# Mutations of a minibinder against Streptococcus pyogenes adenine phosphoribosyltransferase

Target, adenine phosphoribosyltransferase from S. pyogenes: MDLTNYIASIKDYPKAGITFRDISPLMADGKAYSYAIREIAQYACDKDIDMVVGPEARGFIIGCPVAVELGIGFAPVRKPGKLPRDVVSADYEKEYGLDTLTMHADAIKPGQRVLIVDDLLATGGTVKATIEMIEKLGGIVAGCAFLIELEGLNGRHAIRNYDYKVLMQFPG

Starting minibinder, 66 residues: VKHKRYLNISEENYKVFGEVAVRWIAAADRDPDDEAAAQEFREAYQAARRANGGPDDAMDDAFFEQ

In silico complex, binder last:
């Protein structure tokens, strides 16, 4: 299956010079959605993954079905104030400055092997912050999986020392 | 040595996930603090876990509450 047929690309949205990559057609098609999730699960199935981790919202939408397919749990990454109980945090760069991500301080036990899942690898700021939190808890990032890489943003540099899988690539 | 196998969730279940996910993204674009569609997605996820014999892992149950 060619998953690029299920991505709507919108030039000059939301601003001139940006091409927005909309995954809504993929999510709305049960065959495309299941294919994408199964490709990630197949990538992960020989890595002894203990936990899937993904950021709100699209990382949940992709990561939770992957966790179900692997028969393991999912630990969320959210903005500050959205998770109860104690958290660990890390900063990440976004288009308009720095922001903060959190995850539960008890989400990962030392030595656990983690798959990070998100919809998009752009600059790599989100995945770098997520790796920082997991490693702070003593976890091992055994893989990263994304639907889309924006190659022009060079996010692969942020994860150059980690194993990763990308299902689709776009220039930018 | 762990031996991981993926479960074969039906395409119909993925159609349900996708419908809820599209609503969640649209709702979050209007109001990032609107949790109603996120809660609907969580319920679909938890139902799929129960149906497929996924682990009884408290982390999944806590990510939207408590």
């Amino acid at each position: 299956m060619d998953l690029t047929n299920y991505i709507a690309s919108i030039k000059d949205y939301p601003k001139a010079g940006i091409t927005f990559r909309d995954i809504s057609p993929l999510m709305a098609d049960g065959k495309a959605y299941s294919y994408a999730i199964r490709e990630i699960a197949q990538y992960a199935c020989d890595k002894d993954i203990d936990m899937v981790v993904g950021p709100e919202a699209r990382g949940f939408i992709i990561g939770c079905p992957v966790a179900v397919e692997l028969g393991i749990g999912f630990a969320p990454v959210r903005k500050p104030g959205k998770l109860p109980r104690d958290v660990v945090s890390a900063d990440y760069e976004k288009e308009y400055g720095l922001d903060t991500l959190t995850m539960h301080a008890d989400a990962i036990k030392p030595g656990q092997r983690v798959l990070i899942v998100d919809d998009l690898l752009a600059t790599g700021g989100t995945v770098k912050a997520t790796i920082e939190m997991i490693e702070k808890l003593g976890g091992i990032v055994a893989g990263c999986a994304f639907l889309i890489e924006l190659e022009g943003l060079n996010g692969r540099h942020a994860i150059r020392n980690y194993d990763y899988k990308v299902l689709m690539q776009f220039p930018g | 040595v762990k031996h991981k196998r993926y479960l074969n969730i039906s395409e119909e279940n993925y159609k349900v996930f996708g419908e809820v996910a599209v609503r969640w993204i649209a709702a979050a674009d209007r109001d990032p603090d609107d949790e109603a569609a996120a809660q609907e997605f969580r319920e679909a996820y938890q139902a799929a876990r129960r149906a497929n014999g996924g682990p009884d892992d408290a982390m999944d149950d806590a990510f939207f509450e408590q």

The site is a largely helical surface that includes the nonpolar target residues Y33, I37, F60, I61, C64, P65 and V68. Beside them lie a target strand carrying F74 and P76, and the charged R38, R58, E69, R78 and K82. The binder covers this surface with three helices and their loops. All structures and binding outcomes described here are computational predictions, and none has been measured.

Mutations always refer to the binder. Each design is made from, and compared with, the best design so far.

## M59→Q + F63→M

M59→Q + F63→M leaves predicted affinity about the same. In helix 3, Q59 lies against target D50, I72 and G73, whereas M59 made only glancing contacts. M63 gives up target C64 and F74, keeps P76, and reaches A75, H104, D106 and A107, with a backbone hydrogen bond to H104. The binder shifts, apparently trading contacts of similar value, and the starting design is retained.

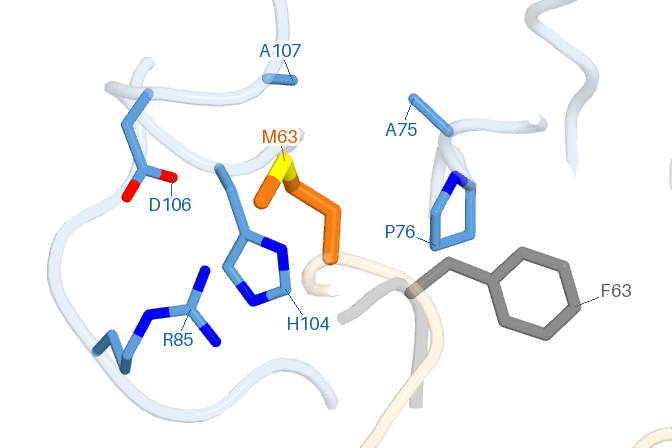
F63→M near target P76, H104 and D106, with the old binder laid onto the new pose, the old side chain gray, the new one orange and target residues blue. Each close-up shows one of several predicted models, with close polar atoms joined by dashes; only those that persist from model to model count as bonds in the text.

## K2→F + W24→I + R49→H

K2→F + W24→I + R49→H is predicted to impair binding. Beforehand, W24 in helix 1 covers target A57, F60 and I61, R49 in helix 2 meets target V68, and K2 has no stable partner. The mutant cannot be placed reliably. Losing a broad ring from a nonpolar patch is a plausible cause, but the mutations are not separated.

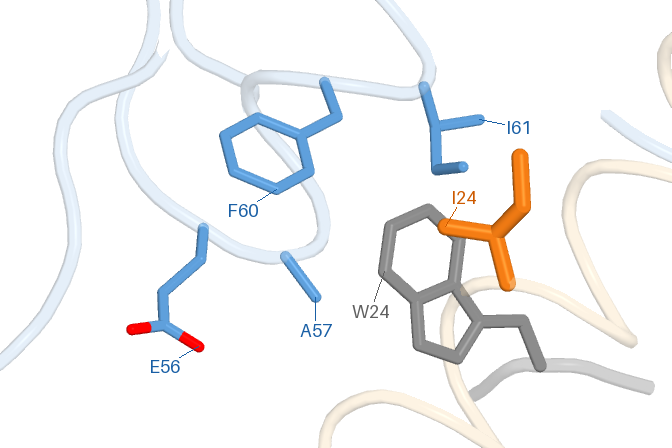
W24→I beside target A57, F60 and I61.

## D60→F

D60→F has no clear effect on predicted binding. The helix 3 aspartate touches only target F74, while phenylalanine also reaches target F60 and C64. An aromatic ring suits these neighbors, but losses elsewhere, including the hydrogen bond from the binder's P32 backbone to target K82, may offset the gain.

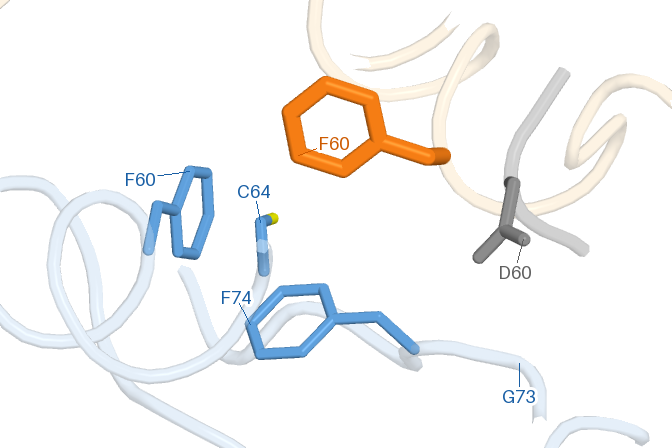
D60→F beside target F60, C64 and F74.

## N8→E

With N8→E, predicted affinity is essentially unchanged. Both side chains only graze target R38 and E69 from the N-terminal loop, so the added charge probably engages neither closely enough to matter.

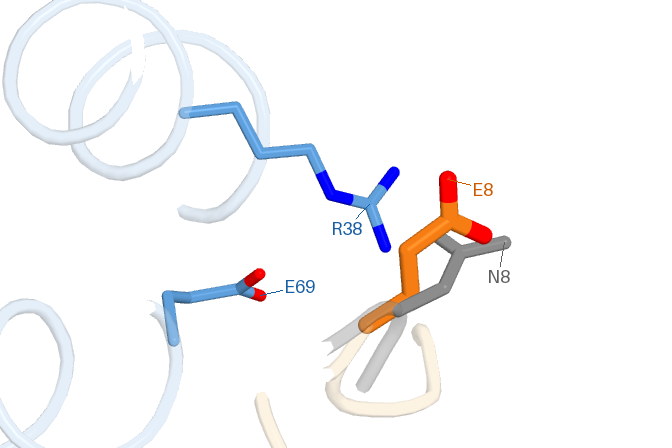
N8→E near target R38 and E69.

## Y14→V + P32→Y

Y14→V + P32→Y decreases predicted affinity. Y14 in helix 1 originally rests on target G30, Y33, S34 and I37 and hydrogen-bonds to E69, while the backbone of loop residue P32 bonds to target K82. No dependable model of the mutant complex emerges. Valine is short and poorly suited to helices, and removing proline may loosen the loop; either could contribute.

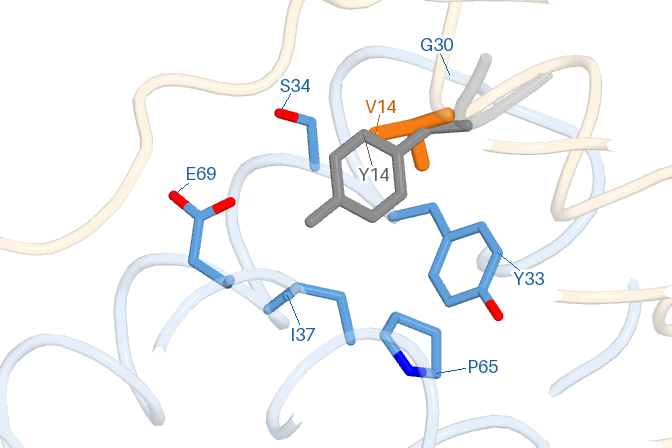
Y14→V among target Y33, S34, I37 and E69.

## A21→M + D60→F

A21→M + D60→F is predicted to impair binding, and the binder's placement becomes uncertain. Since D60→F alone is neutral, the comparison points to A21→M. The helix 1 alanine sits against target I61, where there may be too little room for a longer side chain.

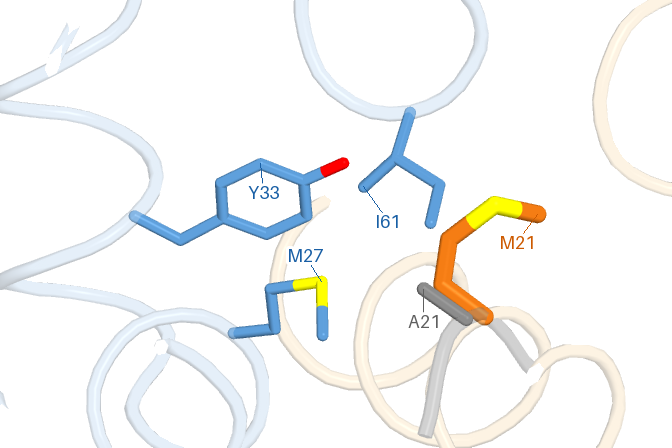
A21→M near target M27, Y33 and I61.

## K2→M + A21→L + E35→D

For K2→M + A21→L + E35→D, predicted affinity decreases, again without a well-defined complex. Leucine may crowd target I61, and shortening E35 in helix 2 could weaken its salt bridges to target R78 and K82. Binder K2 has no persistent contact to lose, although no mutation is tested alone here.

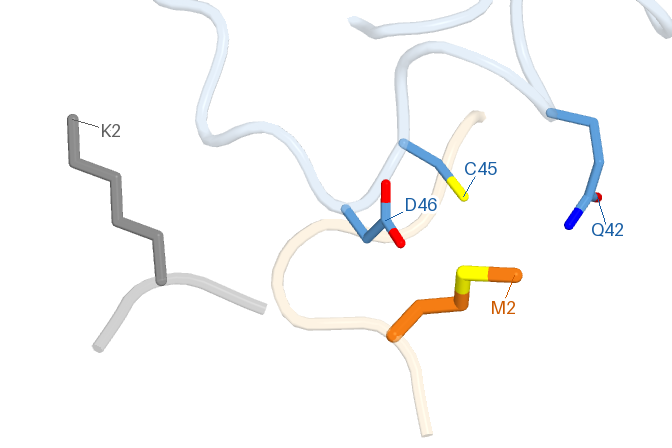
K2→M near target Q42, C45 and D46, with the old binder laid onto the new pose.

## N8→F + D60→F

N8→F + D60→F leaves predicted binding about level. Binder F8 leans on target R38, and binder F60 meets target C64 and F74, but the salt bridge from E35 to target K82 disappears. The added aromatic surface brings no net benefit, and the starting sequence remains the best design so far.

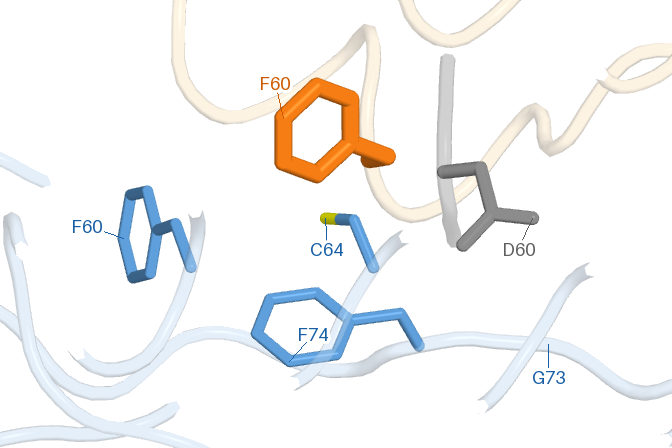
D60→F with target F60, C64, G73 and F74.

## Y14→M

Y14→M is predicted to improve binding greatly. Methionine keeps the contacts with target Y33, S34 and I37 and adds P65, while giving up G30 and the hydrogen bond to E69. A long, flexible, nonpolar chain probably fits between these target helices better than a rigid ring. Elsewhere, binder A48 and N52 now meet target V68, and binder D57 hydrogen-bonds to the backbone of target F74, suggesting that the benefit extends across the interface. The mutation is carried forward.

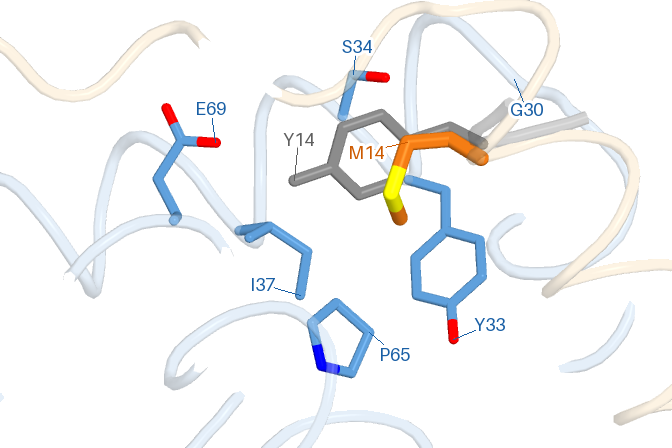
Y14→M among target Y33, S34, I37 and P65.

## L7→R

L7→R probably decreases predicted affinity. In the M14 background, this loop leucine only brushes target E69. Arginine lies along target V68, E69 and G71, with a hydrogen bond between its backbone and that of E69. These added contacts do not explain the result, and L7 is kept.

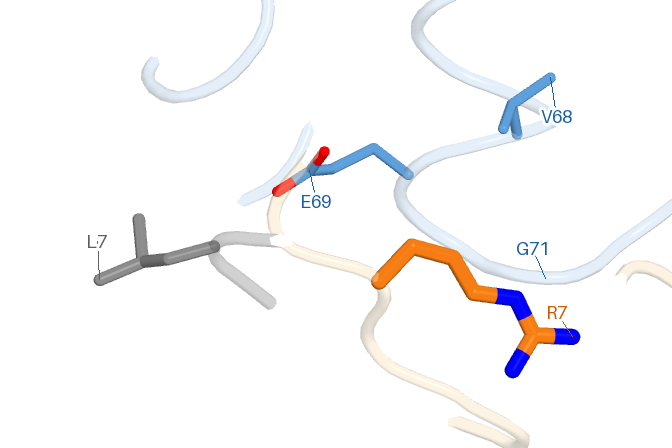
L7→R near target V68, E69 and G71, with the old binder laid onto the new pose.

## Y6→M + N8→F + A58→P + M59→Q

Y6→M + N8→F + A58→P + M59→Q sharply decreases predicted affinity. The N-terminal loop stays engaged, with M6 on target A41, Q42, C45 and L70, and F8 on target R38 and E69. In helix 3, however, P58 loses target A75, and Q59 abandons the patch of target F60, C64, F74 and P76 that methionine now covers. A polar amide may suit that patch poorly, and proline may alter the start of the helix, though the individual effects are unresolved.

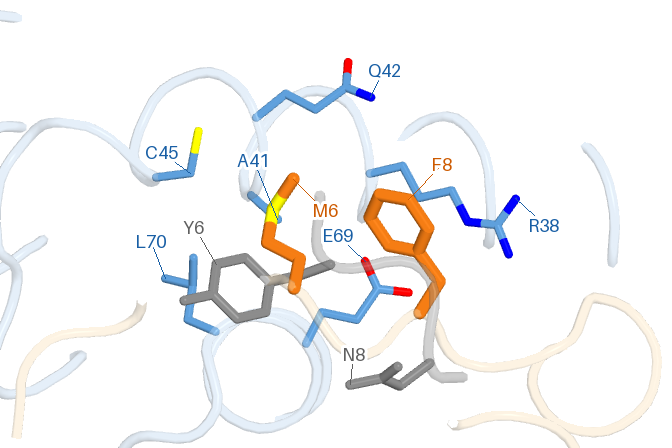
Y6→M + N8→F beside target R38, A41, C45 and E69.

## Y6→L + F63→M

Y6→L + F63→M is predicted to impair binding severely. L6 exchanges target C45 and L70 for A41 and Q42, and M63 moves from target R78 to C64, F74 and P76. Binder F17 loses target P65, and binder D57 loses target G73. The new contacts look chemically reasonable and do not readily account for so large a decrease.

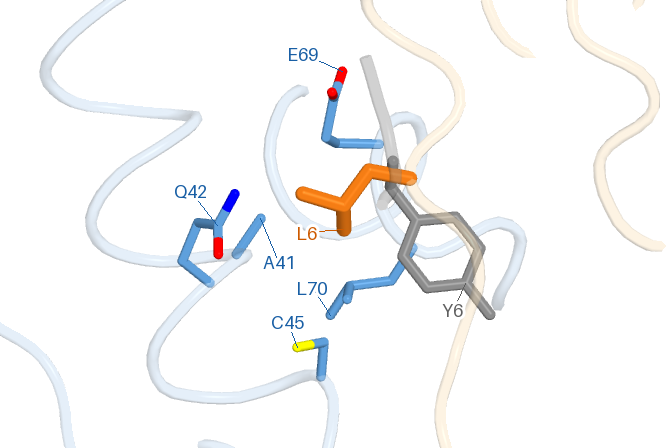
Y6→L beside target A41, Q42, C45 and L70.

## V1→Q + Y6→L + G54→L + F63→M

With V1→Q + Y6→L + G54→L + F63→M, predicted affinity increases. L54, in the loop after helix 2, covers target V68 and G71, where glycine had no lasting contact. L6 meets target A41 and E69, M63 only skims target R78, K82 and P84, and position 1 remains free. Binder R49 also gains a hydrogen bond to the backbone of target I72.

Only V1→Q and G54→L distinguish this design from the preceding one, so together they account for the reversal. L54 is the likelier contributor, since it adds nonpolar contact at the edge of the site. All four mutations are carried forward.

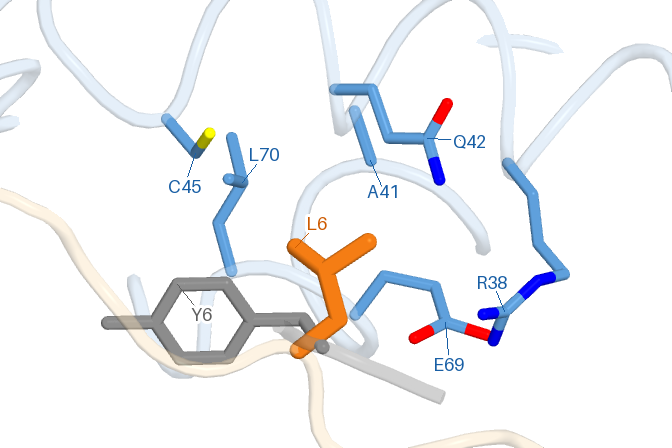
Y6→L with target R38, A41, E69 and L70.

## E35→Y + Y45→F

E35→Y + Y45→F causes a large decrease in predicted affinity. Y35 replaces a salt bridge to target R78 with hydrogen bonds to R78 and K82, while F45 keeps tyrosine's contacts with target C64 and V68. Between them in helix 2, binder F41 loses target F60. Removing a negative charge beside basic residues may be costly, but a role for the missing Y45 hydroxyl cannot be excluded.

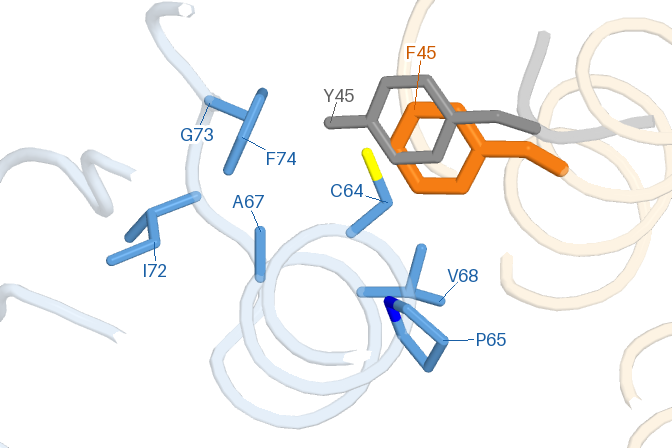
Y45→F near target C64, V68 and F74.

## N8→D + A21→F + D57→L

N8→D + A21→F + D57→L is predicted to impair binding greatly, leaving no trustworthy bound arrangement. In the parent, the N8 backbone bonds to target E69, A21 faces target I61, and D57 bonds to the backbone of target F74. A leucine side chain cannot make that last bond, and phenylalanine may overfill position 21, consistent with the methionine and leucine variants there.

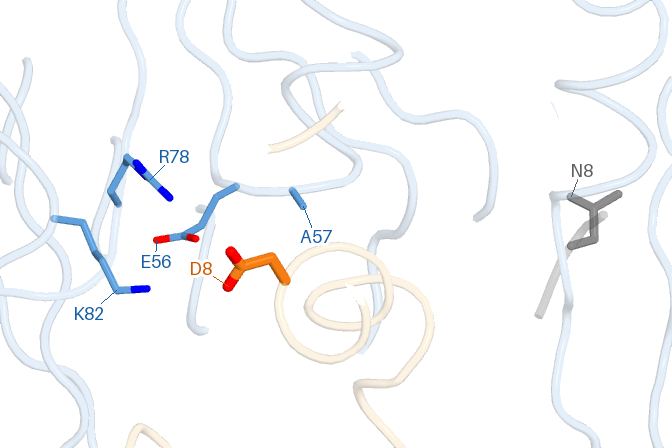
N8→D with target E56, A57, R78 and K82, the old binder laid onto the new pose.

## K2→R + A48→L + D60→F

K2→R + A48→L + D60→F slightly increases predicted affinity. L48 in helix 2 reaches target P65 and V68, where alanine scarcely met V68, and position 2 remains peripheral. Binder F60 replaces an unengaged aspartate and covers target F60, C64 and F74, but binder M59 loses those same partners, which may limit the gain. A salt bridge also forms between binder D29 and target R58. The three mutations are kept as a group.

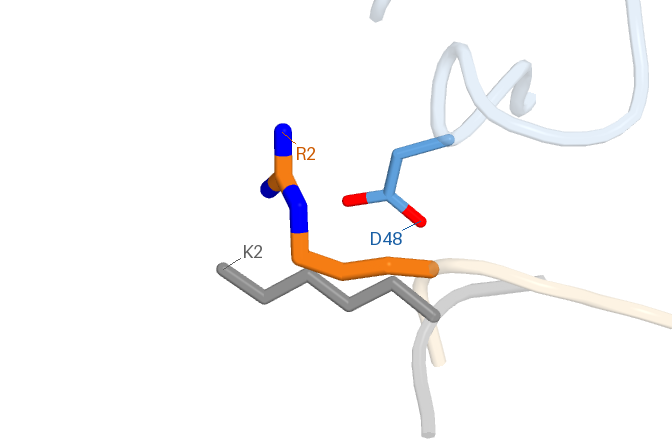
K2→R near target D48.

## W24→F + A38→W

W24→F + A38→W is predicted to improve binding slightly. F24 holds target A57 and I61 but releases E56. W38 in helix 2 reaches target F60 and R78, which alanine did not engage, and an indole is a suitable neighbor for both a phenyl ring and an arginine. The smaller ring at 24 may leave room for the larger one at 38, although neither is tested alone. Both are retained.

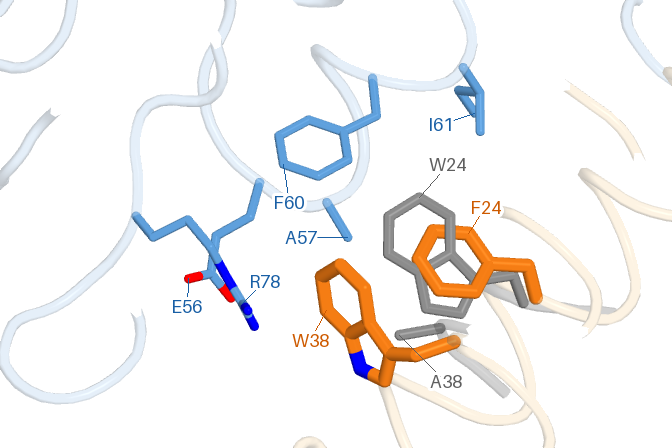
W24→F + A38→W beside target A57, F60, I61 and R78.

## Final design

The best design overall: QRHKRLLNISEENMKVFGEVAVRFIAAADRDPDDEAAWQEFREAYQALRRANGLPDDAMFDAMFEQ

It carries V1→Q + K2→R + Y6→L + Y14→M + W24→F + A38→W + A48→L + G54→L + D60→F + F63→M. Its interface is modelled with confidence, and its predicted binding is far better than that of the starting design.

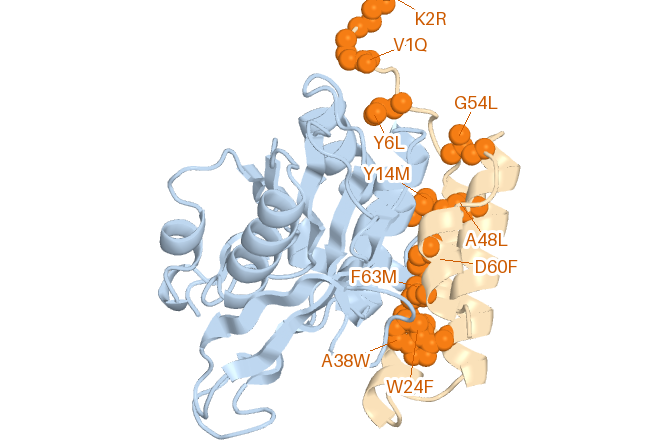
The whole final complex, with the target pale blue, the binder pale orange and side chains that differ from the start as orange spheres.

## What the target wants from a binder

The predictions favor nonpolar coverage of target Y33, F60, I61, C64, P65 and V68, with side chains sized to each position. The clearest preferences are a flexible methionine at binder position 14 and a small alanine at 21. Binder aromatics at 17, 24, 38, 41, 45 and 60 line this surface, and leucines at 48 and 54 flank target V68, although support for these comes from contacts and combined mutations.

Around the rim, the favored designs use binder R49 and D57 to hydrogen-bond to the target backbone, and the N-terminal loop backbone to bond to target E69. In the final model, binder D29, D33 and E65 pair with target R58, K82 and R85, respectively.

The predictions disfavor bulk at binder position 21 and probably arginine at 7. More tentatively, they disfavor β-branched residues at 14 or 24 and replacing E35 or D57. Extra contacts alone do not reliably increase predicted affinity, and a mutation is best judged together with those that accompany it.